Editing a minibinder against a tail assembly protein

Target, tail assembly protein: MNTFTVNGKEYKAKAFDFNLVCDLEDMGISLEQAGKKPMSMVRAYFGLCAEKGIKFAGKEMEAHIIGGGTFDDIMSAISDEMEKSDFFRSLKKKAETEDAENQTEAK

Starting binder: MSEELRRTLRALRDDGVVSEEQYREIRDYMEREGDPLDEFLLSMVGPEHAQGRAKNPPTLQRLLRRVRRYRQ

Nothing here was measured: all structures and outcomes are computed predictions.

1. With p.Glu33Asp in helix 2, the complex is likely about as tight as with the starting binder, which remains the template. Glu33 lies near the target's like-charged Asp99, while the shorter aspartate only grazes target Glu96. Binder Asp35 gains a salt bridge to target Lys92, without evident benefit.

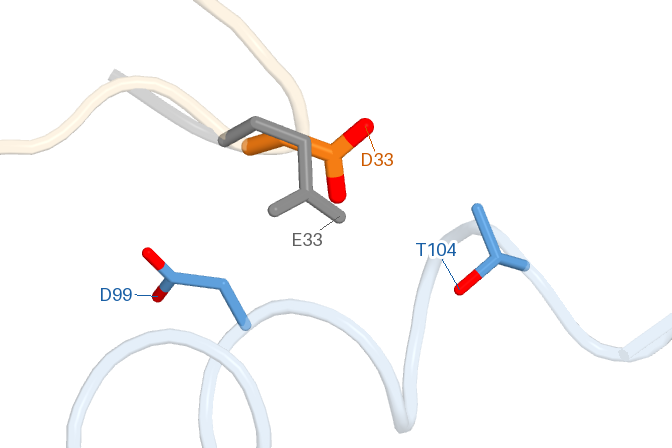
The p.Glu33Asp site near target Asp99 and Thr104, with the old side chain gray, the new one orange and target residues blue. Throughout, dashed lines are the polar contacts of just the one model drawn; the text goes by what most predictions agree on, which may be fewer bonds.

2. For p.Met44Gly in helix 3, predicted affinity goes down. Methionine rests against the target's Pro38, Met39, Phe71 and Met75. Glycine leaves the binder's placement uncertain, probably because it empties this hydrophobic patch and may loosen the helix.

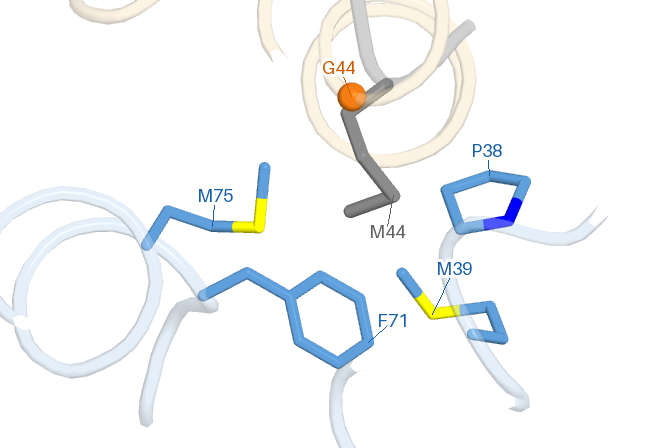
The p.Met44Gly site with target Pro38, Met39, Phe71 and Met75.

3. The verdict on p.Pro47Val in helix 3 is improved predicted binding, and this variant becomes the template. Both residues touch target Met39, but valine restores a backbone NH, which may steady the helix. Binder Ser43 gains a hydrogen bond to the target's Gly35 backbone, although binder Met44 and Gln51 lose contact with target Met39 and Ile65, respectively.

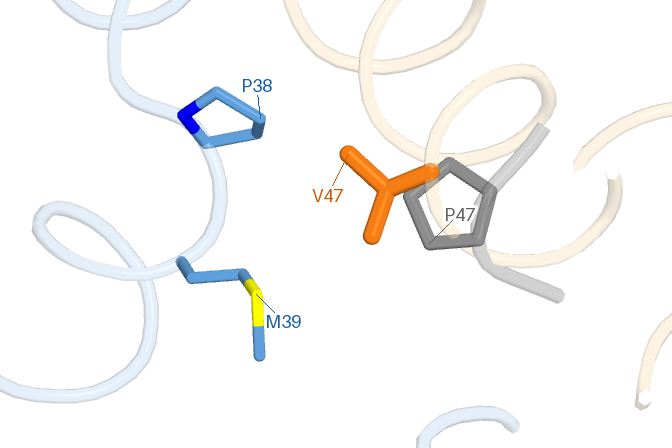
The p.Pro47Val site with target Pro38 and Met39.

4. The edit p.Pro36Ile in helix 3 is expected to leave the complex about as stable. Proline touches target Leu31, Phe88 and Lys92; isoleucine keeps only Leu31. Binder Met44 regains target Met39, perhaps offsetting the loss.

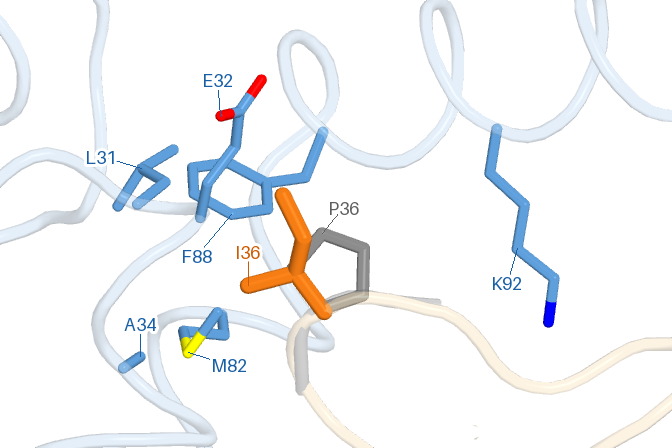
The p.Pro36Ile site with target Leu31, Phe88 and Lys92.

5. The mutant p.Asp35Leu, altered in the loop before helix 3, shows diminished predicted binding. Aspartate brushes target Phe88, whereas leucine lies against target Lys92, and binder Arg69 gains a salt bridge to target Glu83. These contacts do not explain the decline; a small polar residue may simply suit the loop better.

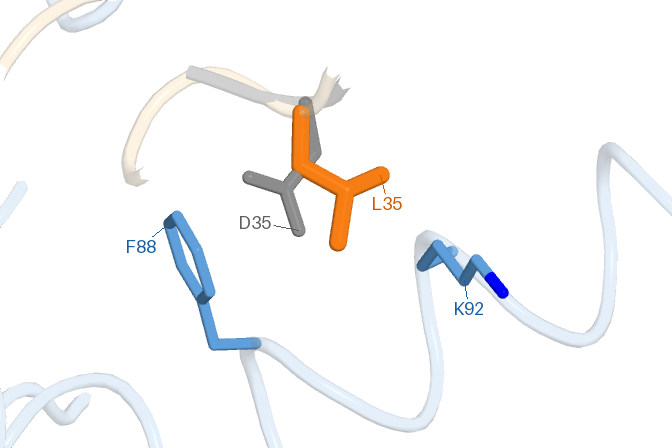
The p.Asp35Leu site with target Phe88 and Lys92.

6. The complex bearing p.Glu48Gln in helix 3 is likely no different in strength from the template's. Glutamate touches target Phe71 but sits near the like-charged target Asp72. Glutamine hydrogen-bonds to Asp72 and gives up Phe71, so gain and loss may cancel.

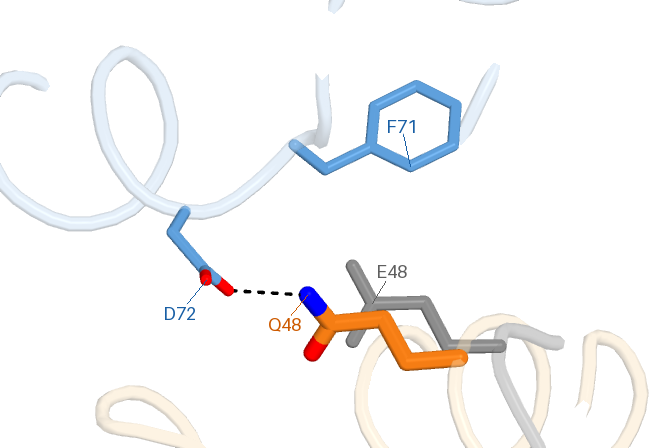
The p.Glu48Gln site with target Phe71 and Asp72.

7. For p.Phe40Lys in helix 3, predicted affinity falls sharply. Phenylalanine fills a pocket lined by the target's Ala34, Pro38, Met41, Val42, Met75 and Ile78. With lysine, no reliable binding arrangement emerges, plausibly because the ring's packing is lost and burying a charge there is costly.

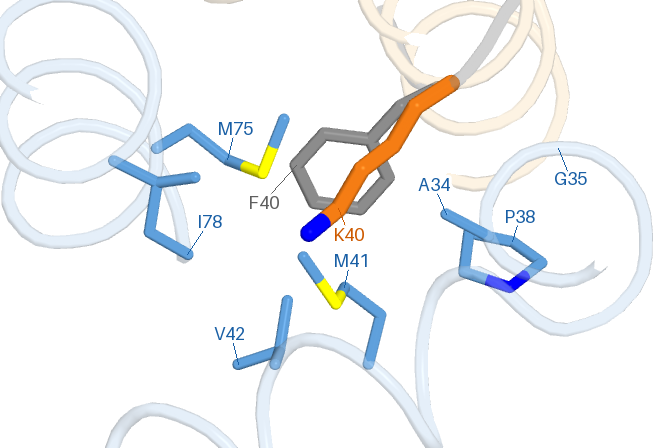
The p.Phe40Lys variant laid onto the template's pose, with target Ala34, Pro38, Met41, Val42, Met75 and Ile78.

8. The verdict on p.Ser43Thr in helix 3 is greatly worsened predicted binding. Serine sits against target Gly35 and Pro38 and hydrogen-bonds to the Gly35 backbone. Threonine retains a hydroxyl, yet the binder can no longer be placed with confidence, suggesting that so close an approach leaves no room for an extra methyl group.

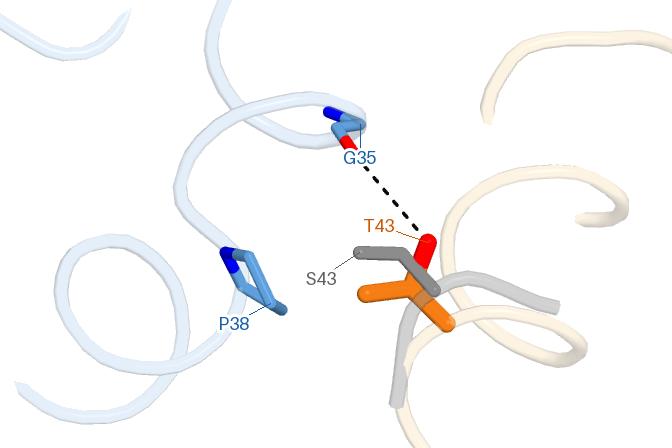
The p.Ser43Thr site with target Gly35 and Pro38.

9. The edit p.Phe40Trp in helix 3 is expected to weaken the complex severely. Tryptophan touches the same pocket residues as phenylalanine and adds a hydrogen bond to the target's Pro38 backbone, while binder Arg53 pairs with target Asp72. The contacts alone do not account for the result, but the larger ring may strain a pocket that fits phenylalanine closely.

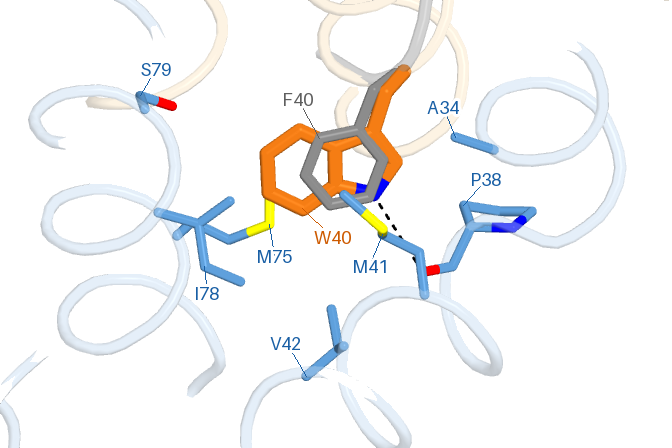
The p.Phe40Trp site with target Ala34, Pro38, Met41, Val42, Met75 and Ile78.

10. The mutant p.Leu5Trp, altered in helix 1, has reduced predicted binding. Leucine only skims target Gly35, and tryptophan makes no lasting contact with the target. So marginal a loss explains little; the bulky ring may instead disturb the binder's own packing.

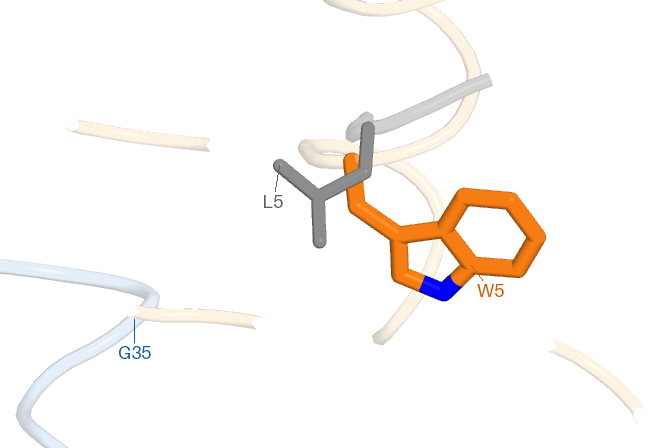
The p.Leu5Trp site with target Gly35.

11. The complex bearing p.Arg62Asn in helix 4 is likely looser than the template's. Arginine hydrogen-bonds to target Ser76, touches Ser79 and forms salt bridges with Asp80 and Glu83. The short, neutral asparagine reaches only Ser79, with a hydrogen bond, and binder Pro36 and Leu37 also lose some packing. New links from binder Tyr29 and Asp38 to target Lys92 apparently cannot compensate.

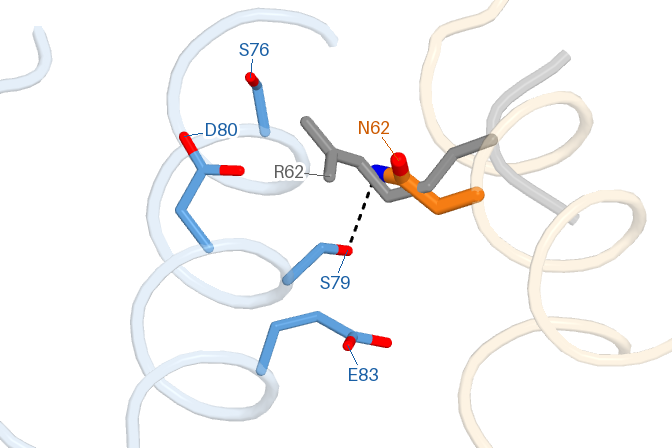
The p.Arg62Asn site with target Ser76, Ser79, Asp80 and Glu83.

12. For p.Arg53Gly, in the loop after helix 3, predicted affinity stays about level. Arginine makes only glancing contact with target Ile65 and Phe71, and glycine has no steady partner. The side chain seems to contribute little in this template.

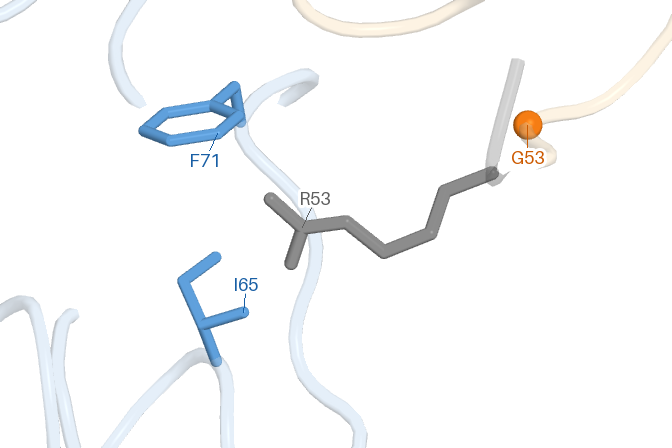
The p.Arg53Gly site with target Ile65 and Phe71.

13. The verdict on p.Glu48Met in helix 3 is improved predicted binding, and the edit joins p.Pro47Val in the template. Methionine keeps the contact with target Phe71 while removing the negative charge beside target Asp72. Glutamine also removed that charge but lost Phe71, so the benefit probably requires nonpolar packing on the ring. Meanwhile, binder Arg62 trades its hydrogen bond to target Ser76 for packing against Glu83.

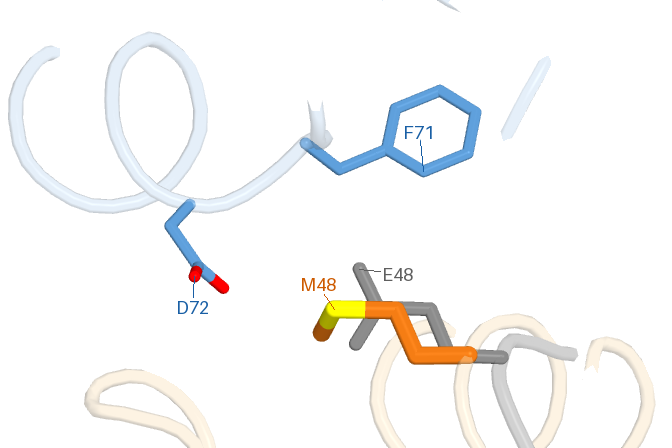
The p.Glu48Met site with target Phe71 and Asp72.

14. The edit p.Gln61Arg in helix 4 is expected to leave the complex essentially unchanged. Neither side chain holds a contact with the target, so the added charge presumably has no partner to act on.

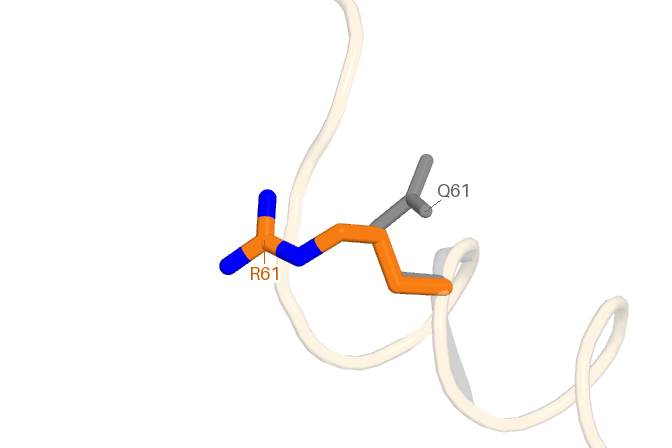
The p.Gln61Arg site, with no target residue near enough to draw.

15. The mutant p.Val47Leu, altered in helix 3, shows greatly diminished predicted binding. Leucine meets target Met39 just as valine does, and binder Arg62 loses its packing against target Glu83. This hardly explains so large a drop. Since proline also fares better here, the site may have room only for a compact side chain.

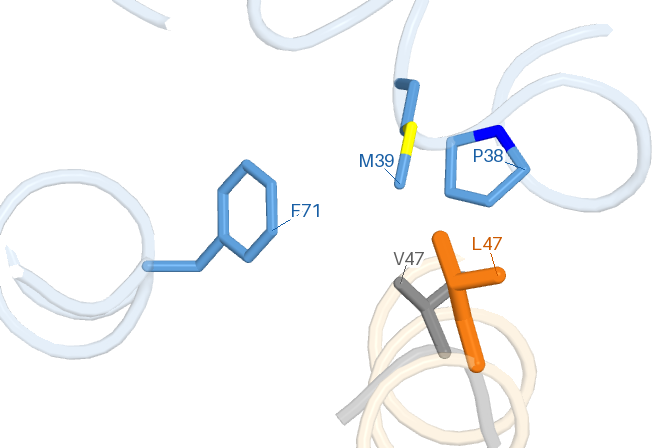
The p.Val47Leu site with target Pro38, Met39 and Phe71.

16. The complex bearing p.Met44Leu in helix 3 is likely far looser than the template's. Methionine here nestles among target Pro38, Val42, Phe71 and Met75, whereas leucine leaves the binding geometry unresolved. Taken with the glycine result, this suggests that the patch must be filled, and that a flexible, unbranched chain fits where a branched one does not.

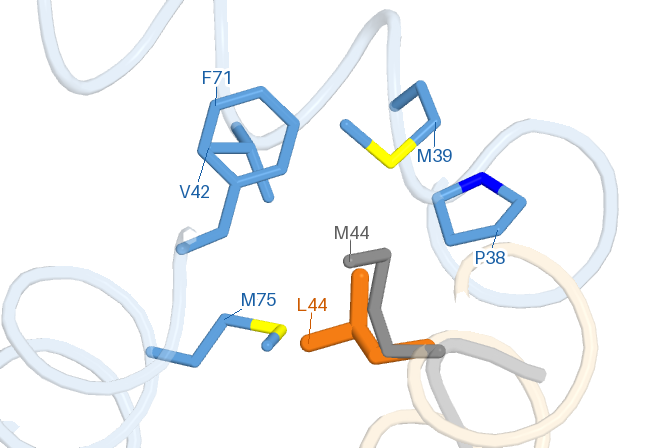
The p.Met44Leu site with target Pro38, Met39, Val42, Phe71 and Met75.

17. For p.Pro57Ser, in the loop before helix 4, predicted affinity goes up, and the edit is kept. Both residues only graze target Asp72, so the gain is probably indirect, perhaps from a freer loop letting the binder settle. Binder Met44 picks up target Met39, Val47 reaches target Phe71, and Arg53 hydrogen-bonds to the target's Gly68 backbone, although Arg62 loses its packing against target Glu83.

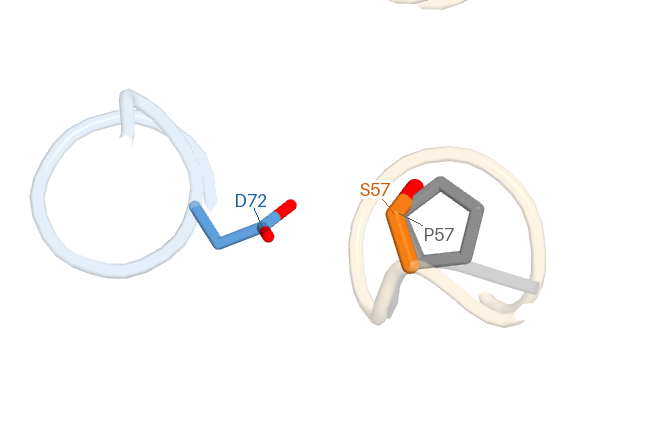
The p.Pro57Ser site with target Asp72.

The best design overall is p.Pro47Val+p.Glu48Met+p.Pro57Ser. It is predicted to bind far better than the starting binder, with a confidently modelled interface.

Final binder: MSEELRRTLRALRDDGVVSEEQYREIRDYMEREGDPLDEFLLSMVGVMHAQGRAKNSPTLQRLLRRVRRYRQ

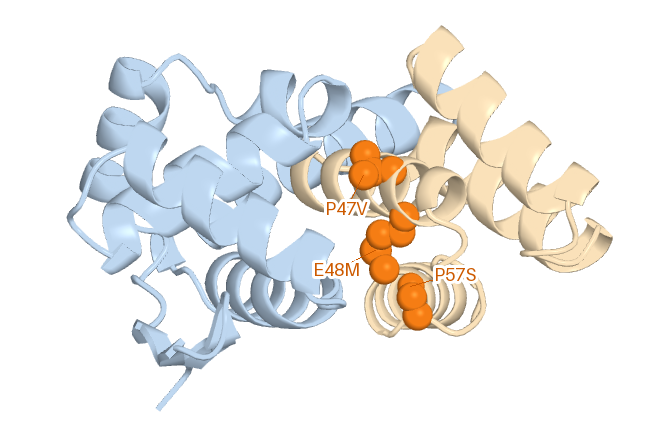
The whole final complex, with the target pale blue, the binder pale orange and the side chains that differ from the start as orange spheres.

Against this target, the predictions favor a closely fitted hydrophobic face on binder helix 3. It needs phenylalanine at 40 in the pocket around target Met41, Val42 and Ile78, a small serine at 43 against target Gly35, and methionine at 44 between target Pro38 and Met75. A compact valine at 47 and a nonpolar methionine at 48 extend this face over target Met39 and Phe71. Binder Leu37, never varied, covers target Met82 and Phe88.

Around that core, the predictions favor a long, positive arginine at binder position 62 facing target Asp80 and Glu83, aspartate at 35 near target Lys92, and serine over proline at 57. Binder positions 33, 36, 53 and 61 tolerate the edits tried. The changes to avoid are charge or extra bulk at 40, glycine or leucine at 44, larger residues at 5, 43 and 47, leucine at 35, and a short neutral residue at 62. In the core, even a chemically conservative edit can bring a large predicted loss.